# Reading a nanobody interface with a DUF6514 family protein

The starting design is a 125-residue nanobody (VHH) modelled against a DUF6514 family protein from Dysosmobacter, possibly a single domain of it.

Target: MEKSLAGIAWCKGNPVHYYLLTEELENELKLYGVSVSYLGETAQTRGLTLSYQGAMRLLDLLRRGTVTPVTACDVVMDWLLDQD

Starting binder: QVQLVESGGGSVQAGGSLRLSCAASGYPLSLAVAGWFRQAPGKEREGVAALSWLARSTYYADSVKGRFTVSLDNAKNTVYLQMNSLKPEDTALYYCAAFRLTFERGDSGKDYSYWGQGTQVTVSA

In silico complex, binder last:
């Protein structure tokens, strides 16, 4: 599993890091997820999407909202359930 | 506790069609990436088709695009592979797999992937 920095936001003067998680399955099939880190705390999701662009759009949403680990998983689930 | 049961394999002549089914119990496939993998004799296992229902995303190997379609029936918790215009090169043992959506701190402490036993597809010239 690879973890790559996709964005930074600032919360109360401290950085929040947003990472793309990439798992390469067999024959170029990739699973994407997201990870959020703040003040030594991390929250992440795996098995989120097969779409790189979808994962990057979610990461941008998390960054723009300054989402921290405490609420990250709830925000991701709400995003998934509200998609039409 | 999560179980995947494939069915629908068999023998068919080139140009024919088959529909594979993978019924899941113990976890809703709508909260997973569900898909099909295959392994021909003497070859490495390869991903064939997969979908994420919640994320509205799909994957197809180049060799099957336009011929195979993956779909999910949430009411039956079953993922399908419709295989049309079959070729002898499609002969393989086909596996269903599911990769759970996980929400965790740090690394996962739970198994997130589950595999079926496989169903044989044989395509004769």
């Amino acid at each position: 599993m690879e973890k790559s920095l996709a964005g930074i936001a600032w919360c109360k003067g401290n950085p929040v890091h947003y990472y793309l998680l990439t798992e390469e399955l067999e024959n170029e099939l990739k699973l994407y997820g997201v990870s959020v880190s703040y003040l030594g705390e991390t929250a992440q999701t795996r098995g989120l999407t097969l779409s790189y662009q979808g994962a990057m759009r979610l990461l941008d949403l998390l960054r723009r909202g300054t989402v921290t680990p405490v609420t990250a998983c709830d925000v991701v689930m709400d995003w998934l359930l509200d998609q039409d | 506790q999560v179980q995947l049961v494939e069915s629908g394999g068999g023998s068919v002549q080139a140009g024919g069609s088959l529909r594979l089914s993978c019924a899941a119990s113990g976890y809703p496939l709508s909260l997973a990436v569900a898909g099909w993998f295959r392994q021909a004799p003497g070859k490495e296992r390869e991903g064939v088709a997969a979908l994420s229902w919640l994320a509205r995303s799909t994957y197809y190997a180049d060799s099957v695009k336009g011929r195979f379609t993956v779909s999910l029936d949430n009411a039956k918790n079953t993922v399908y592979l419709q295989m049309n215009s079959l070729k002898p090169e499609d002969t393989a043992l086909y596996y269903c797999a599911a990769f759970r959506l996980t929400f965790e701190r740090g690394d996962s402490g739970k198994d997130y992937s589950y595999w079926g036993q496989g169903t044989q597809v044989t395509v004769s010239a």

Numbering runs sequentially along each chain, without an antibody scheme. The binder's CDR3 lies along the target strand containing Gln44 and Arg46, with its Phe103 against the target's helical Cys73, Val76 and Met77. CDR1 and CDR2 gather around target Leu50, while framework Phe37 meets target Leu25 and Leu29.

Every structure and outcome here comes from computation rather than experiment. Each round mutates the baseline, the best design so far, and is compared with it.

## Round 1

Do p.Leu54Thr, p.Glu104Lys and p.Asp107Asn weaken or strengthen predicted binding?

Prediction: They weaken it. In CDR2, Thr54 still meets target Leu80. In CDR3, Lys104 keeps the backbone bond to target Gln44, but Asn107 loses a faint contact there, and binder Thr102 loses a hydrogen bond to target Arg46. These small changes identify no single cause, and the baseline stays.

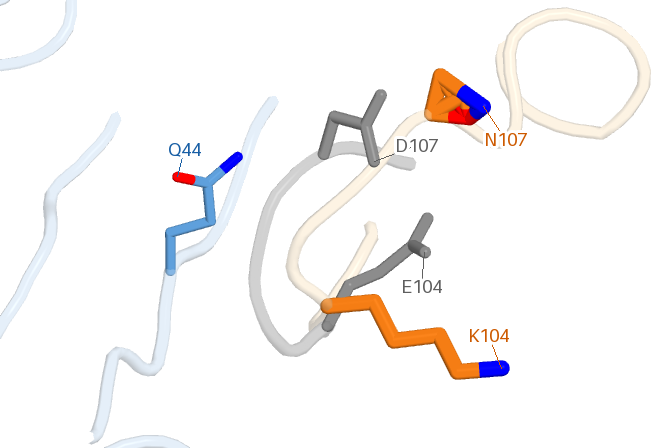
p.Glu104Lys and p.Asp107Asn near target Gln44, with old side chains gray, new ones orange and target residues blue. Dashes in these pictures mark polar contacts in a single prediction; a bond that most other predictions lack is treated as absent in the text.

## Round 2

How do p.Ala50Tyr, p.Phe103Ile and p.Ser108Tyr affect recognition of the target?

Prediction: Recognition suffers greatly. The variant cannot be placed reliably, so its contacts are unknown. Tyrosine may crowd CDR2 position 50, beside target Leu29 and Leu50, or branched isoleucine may fit Phe103's hydrophobic site poorly. The baseline is unchanged.

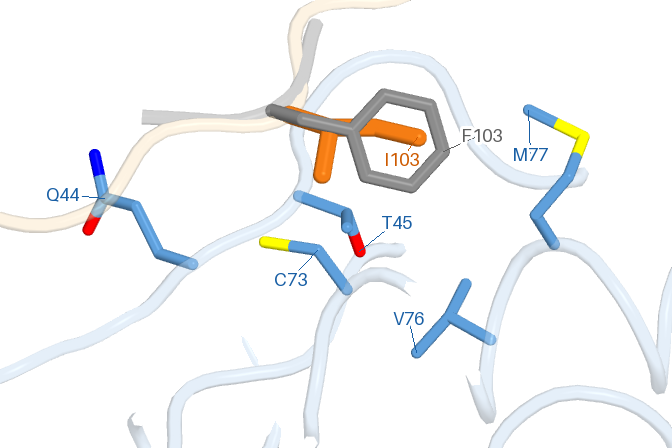
p.Phe103Ile with target Gln44, Thr45, Cys73, Val76 and Met77.

## Round 3

Might the variant with p.Arg56Asn and p.Ser108Tyr be expected to bind more poorly?

Prediction: Yes, poorer binding is expected. In CDR2, Arg56 reaches target Asp84 and hydrogen-bonds to the Gln83 backbone; the shorter asparagine holds neither. CDR3 position 108 merely shifts from grazing target Arg46 to grazing Gln44. Lost reach is a plausible cause, and both mutations are dropped.

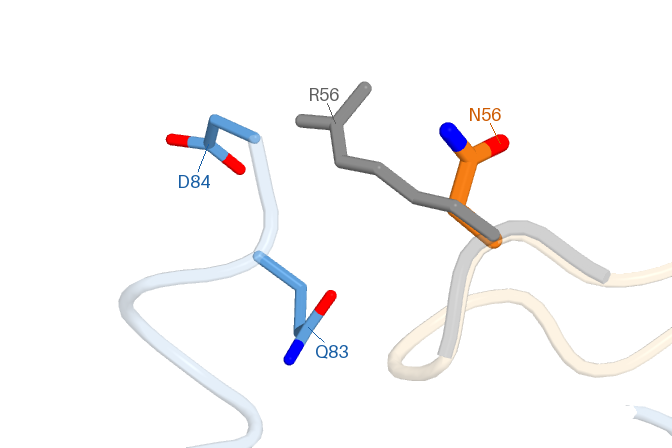
p.Arg56Asn beside target Gln83 and Asp84.

## Round 4

What is the binding outcome of p.Val33Ile, p.Ser52Ala and p.Glu104Thr?

Prediction: An improvement. In CDR1, Ile33 keeps valine's contacts with target Leu31 and Leu50 and adds Gly47 and Thr49. Binder Ala52 and the unchanged Ala50 now rest against target Leu50, while Thr104 preserves the backbone bond to target Gln44. Fuller nonpolar packing may explain the gain. All three mutations enter the baseline.

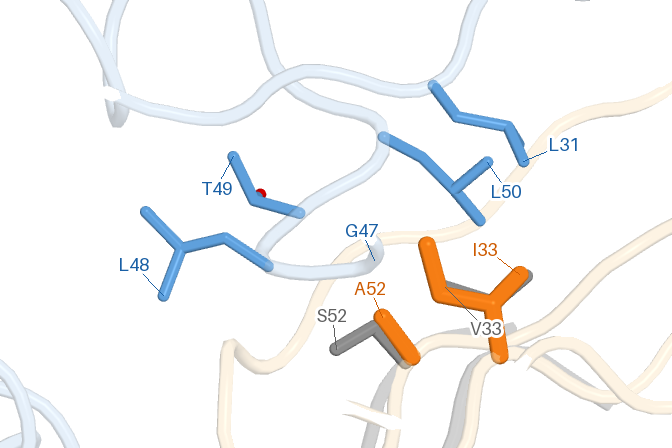
p.Val33Ile and p.Ser52Ala with target Leu31, Gly47, Leu48, Thr49 and Leu50.

## Round 5

Weaker or stronger: the binder with p.Ala55Leu, p.Ser57Tyr and p.Phe103His?

Prediction: Much weaker, with no dependable pose. In the baseline, Ala55 sits against target Thr49, and Ser57 hydrogen-bonds to Thr49 and the Leu50 backbone. Larger residues could disrupt this close CDR2 fit, while histidine brings polarity to Phe103's hydrophobic site. None is kept.

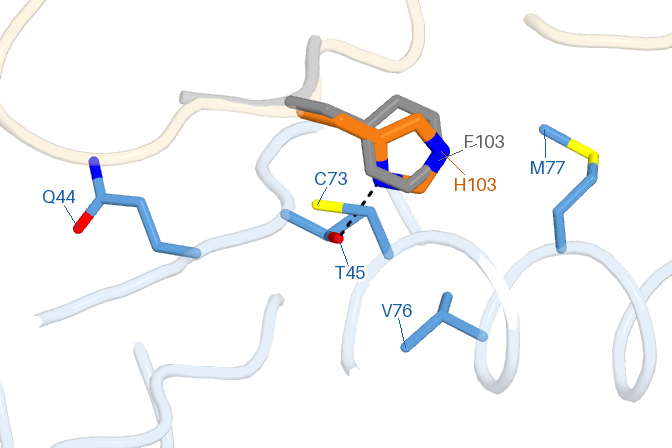
p.Phe103His with target Gln44, Thr45, Cys73, Val76 and Met77.

## Round 6

Do p.Arg100Ile and p.Tyr112Lys render the binder less effective?

Prediction: No, about equally effective. CDR3 position 100 only brushes target Arg46 and Gly47 either way. Lys112 gives up tyrosine's contacts with target Glu23, Leu31, Arg46 and Gly47. New links may compensate: binder Arg105 bonds to the target Thr42 backbone, and binder Asp107 pairs with target Lys3. However, binder Asp111 now lies near the like-charged target Glu23. The baseline stays.

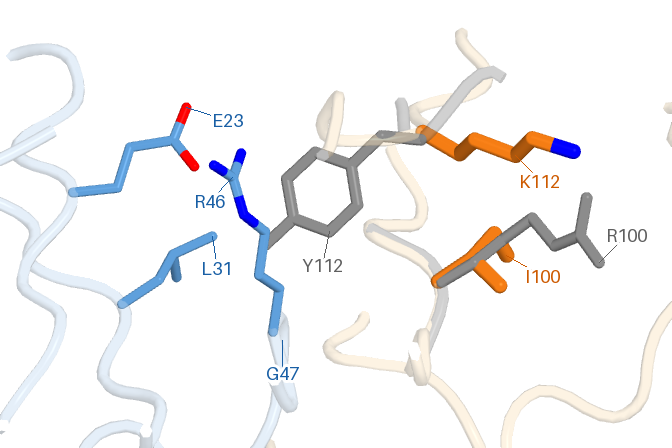
p.Tyr112Lys and p.Arg100Ile with target Glu23, Leu31, Arg46 and Gly47.

## Round 7

Do p.Ile33Met, p.Leu54Ser and p.Arg56Thr weaken or strengthen predicted binding?

Prediction: They weaken it sharply. Met33 misses target Gly47 and Thr49, Ser54 lets go of target Leu80, and Thr56 loses the salt bridge to target Asp84. Binder Trp53 picks up Leu80, apparently too little to offset losses across CDR1 and CDR2. The variant is set aside.

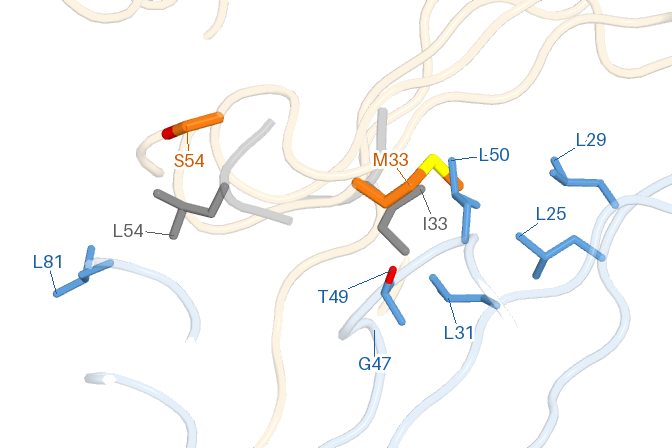
p.Ile33Met and p.Leu54Ser with target Leu25, Leu29, Leu31, Gly47, Thr49, Leu50 and Leu81.

## Round 8

How do p.Thr104Glu and p.Asp111Thr affect recognition of the target?

Prediction: Recognition improves. Position 104 returns to glutamate, its backbone bond to target Gln44 intact. Where Asp111 has no lasting contact, Thr111 hydrogen-bonds to target Glu23, replacing binder Tyr112 in that role. Binder Asp107 also gains a salt bridge to target Lys3. A neutral hydroxyl plausibly suits the acidic Glu23 better than another carboxylate does. Both mutations are carried forward.

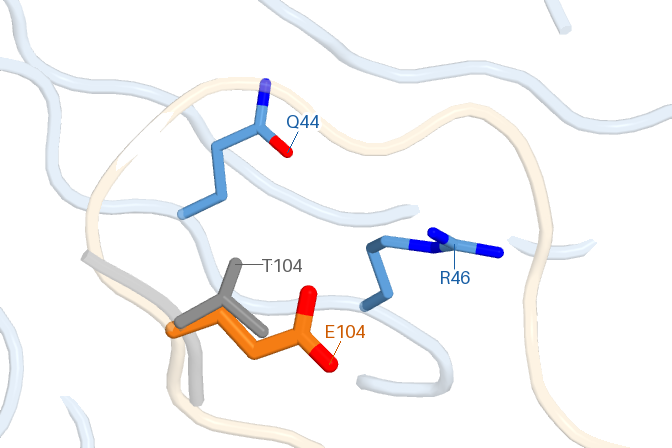
p.Thr104Glu beside target Gln44 and Arg46.

## Round 9

Might the variant with p.Ala52Lys, p.Leu101Val and p.Thr102Met be expected to bind more poorly?

Prediction: Yes, far more poorly. Lys52 adds target Leu48 to its Leu50 contact, but places a charged side chain among leucines. Val101 shifts from target Leu48 to Arg46, and Met102 loses the backbone pairing with Arg46. Binder Thr111 also releases target Glu23, suggesting a displaced CDR3. The baseline holds.

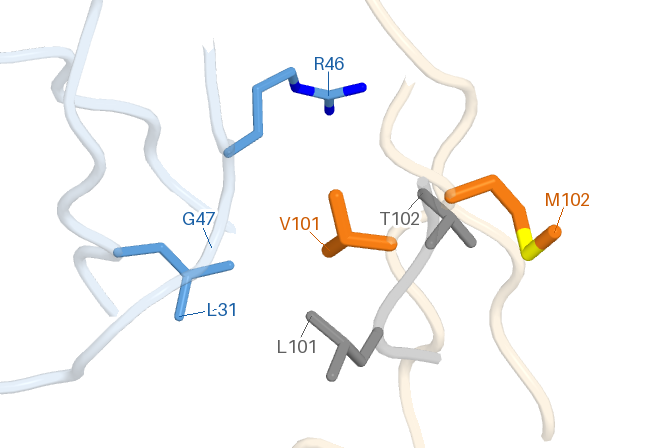
p.Leu101Val and p.Thr102Met with target Leu31, Arg46 and Gly47, the old binder laid onto the new pose.

## Round 10

What is the binding outcome of p.Arg56Asn, p.Tyr59Val and p.Arg100Thr?

Prediction: A large reduction. Asn56 again loses the bond to the target Gln83 backbone. In CDR2, Val59 keeps target Leu29 and Leu50 but lacks tyrosine's reach to Glu28, while Thr100 remains marginal. Framework Gly47 also loses its bond to target Asn27. Shortening the CDR2 side chains may loosen this edge, and nothing is retained.

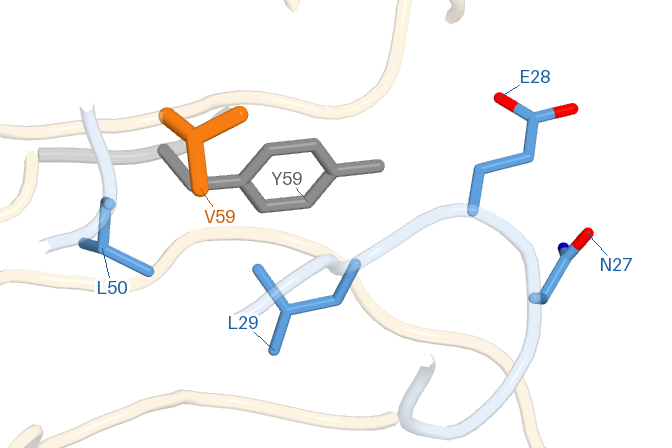
p.Tyr59Val with target Asn27, Glu28, Leu29 and Leu50.

## Round 11

Weaker or stronger: the binder with p.Ile33Val and p.Thr111Ser?

Prediction: Weaker. Each mutation removes just one methyl group. Val33 no longer reaches target Gly47 and Thr49, and Ser111 loses the bond to target Glu23 despite retaining a hydroxyl. Either loss could outweigh binder Glu104's added hydrogen bond to target Gln44. The baseline keeps Ile33 and Thr111.

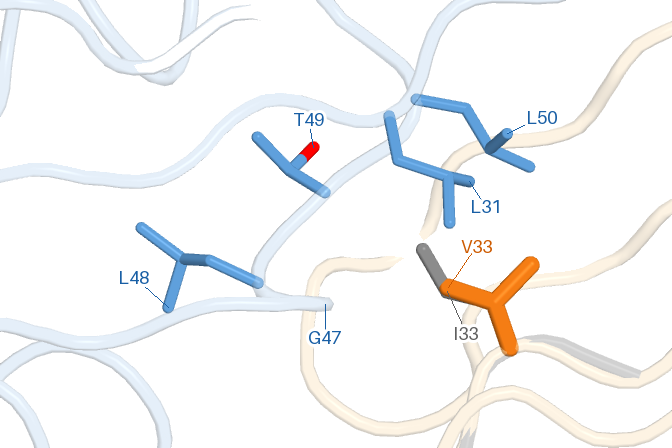
p.Ile33Val with target Leu31, Gly47, Leu48, Thr49 and Leu50.

## Round 12

Do p.Phe99Met, p.Leu101Arg and p.Gly106Phe render the binder less effective?

Prediction: Yes, much less effective. Within CDR3, Met99 keeps target Leu25 and Leu31. Arg101 trades nonpolar contact with target Leu48 for a hydrogen bond to its backbone, and Phe106 loses glycine's backbone pairing with target Thr42. Charge in a hydrophobic site and lost glycine flexibility are both possible causes. The mutations are discarded.

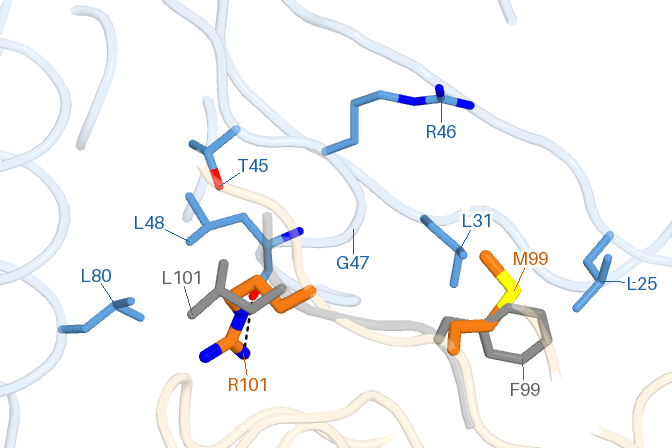
p.Leu101Arg and p.Phe99Met with target Leu25, Leu31, Thr45, Arg46, Gly47, Leu48 and Leu80.

## Round 13

Do p.Phe99Leu, p.Phe103Leu and p.Glu104Arg weaken or strengthen predicted binding?

Prediction: They weaken it greatly. Leu99 retains target Leu25 and Leu31, and Arg104 retains the backbone bond to target Gln44. Leu103 keeps target Thr45, Cys73 and Val76 but falls short of Met77, and binder Ile33 loses target Thr49. These modest losses do not fully explain so large a drop. The baseline stays.

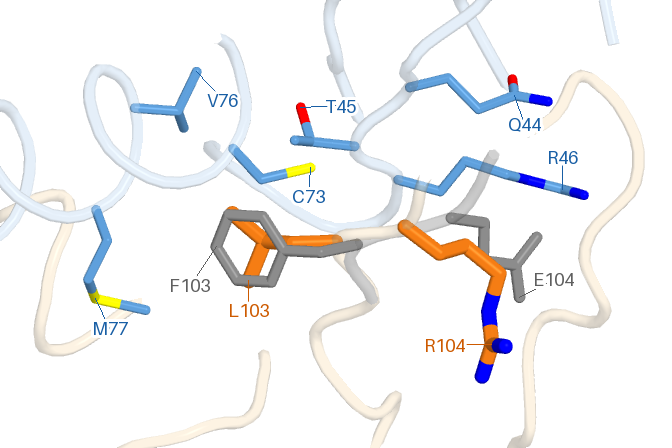
p.Phe103Leu and p.Glu104Arg with target Gln44, Thr45, Arg46, Cys73, Val76 and Met77.

## Round 14

How do p.Ile33Leu and p.Leu51Gly affect recognition of the target?

Prediction: Recognition suffers. Leu33 matches isoleucine in size yet misses target Gly47 and Thr49, suggesting that shape matters. CDR2 position 51 only skims target Leu50 either way, but glycine could loosen the loop: binder Ala50 and Tyr59 both lose that leucine, although other CDR2 contacts form. Neither mutation is kept.

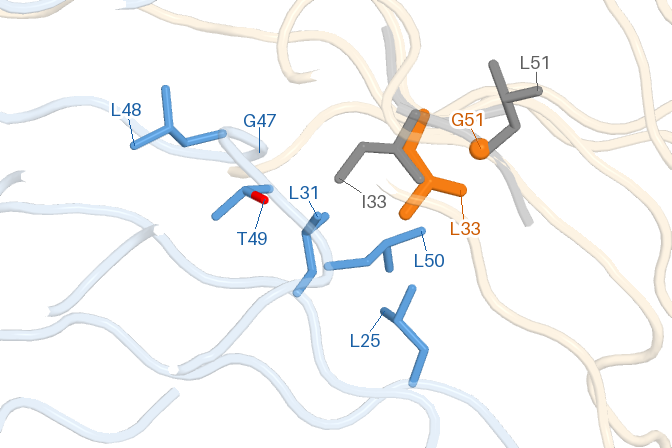
p.Ile33Leu and p.Leu51Gly with target Leu25, Leu31, Gly47, Leu48, Thr49 and Leu50.

## Round 15

Might the variant with p.Ser57Thr, p.Phe99Trp and p.Lys110Arg be expected to bind more poorly?

Prediction: Yes, poorer binding is expected. Thr57 keeps serine's hydrogen bonds and adds target Ser51, Trp99 keeps target Leu25 and Leu31, and CDR3's Arg110 stays peripheral. Only binder Tyr59's contact with target Leu50 disappears, so the contacts say little about the cause. The baseline is unchanged.

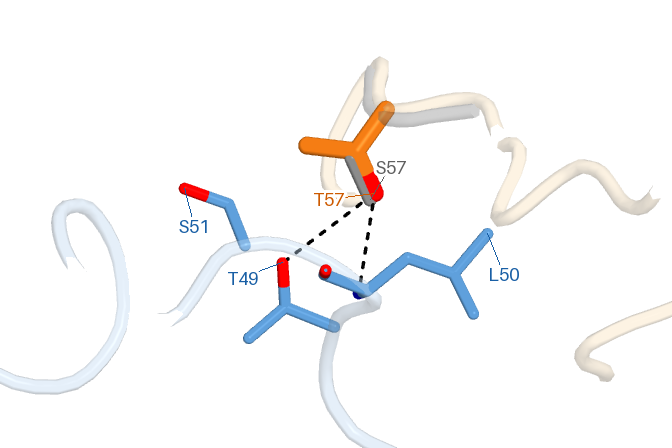
p.Ser57Thr with target Thr49, Leu50 and Ser51.

## Round 16

What is the binding outcome of p.Phe99Val, p.Leu101Met and p.Phe103Met?

Prediction: An improvement. Val99 still meets target Leu25 and Leu31, and framework Trp115 gains target Leu25 and Glu26. Met101 extends beyond target Leu48 to Thr45, Gly47 and Leu80, while Met103 preserves all of phenylalanine's contacts, including target Met77. Long, flexible methionines may fill the space between the target's strand and helix well, though no mutation is isolated. All three are adopted.

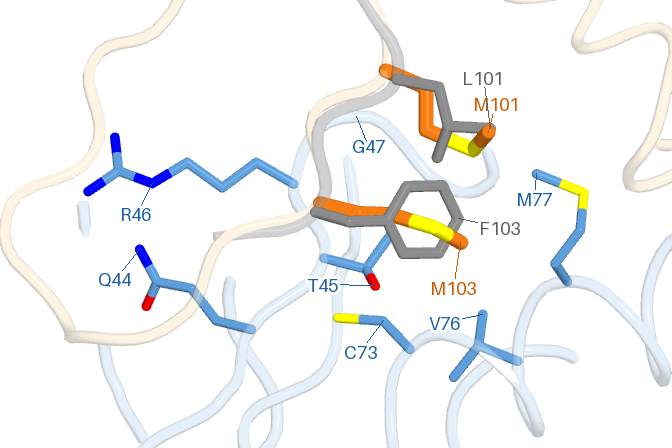
p.Phe103Met and p.Leu101Met with target Gln44, Thr45, Arg46, Gly47, Cys73, Val76 and Met77.

## The final design and what the target wants

The best design comes from round 16 and carries p.Val33Ile, p.Ser52Ala, p.Phe99Val, p.Leu101Met, p.Phe103Met and p.Asp111Thr. Its interface is confidently modelled, and its predicted binding is far better than the starting design's.

Final binder: QVQLVESGGGSVQAGGSLRLSCAASGYPLSLAIAGWFRQAPGKEREGVAALAWLARSTYYADSVKGRFTVSLDNAKNTVYLQMNSLKPEDTALYYCAAVRMTMERGDSGKTYSYWGQGTQVTVSA

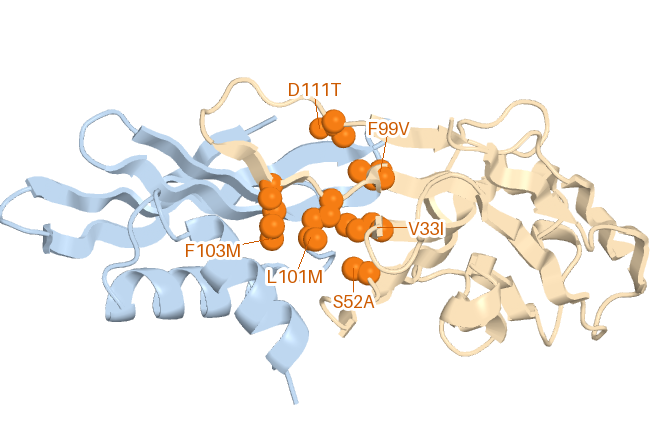
The whole final complex, target pale blue and binder pale orange, with side chains that differ from the start as orange spheres.

The predictions favor a CDR3 whose backbone, at positions 102, 104 and 106, pairs with target Arg46, Gln44 and Thr42. They favor long nonpolar side chains at binder positions 101 and 103, such as methionines reaching target Leu48, Leu80 and the Cys73, Val76 and Met77 patch. Binder position 99 needs only modest hydrophobic bulk against target Leu25 and Leu31.

Around target Thr49 and Leu50, the favored binder residues are Ile33, small side chains at 50, 52, 55 and 57, and Tyr59. At the edges, binder Leu54 covers target Leu80, Arg56 reaches the target Gln83 backbone, and neutral Thr111 bonds to target Glu23.

Because every round combines mutations, the cautions are inferences. The predictions argue against crowding CDR2's small residues, shortening binder Arg56, putting charge at 52 or 101, placing branched aliphatic or polar side chains at 103, and disturbing CDR3's backbone pairing with the target strand.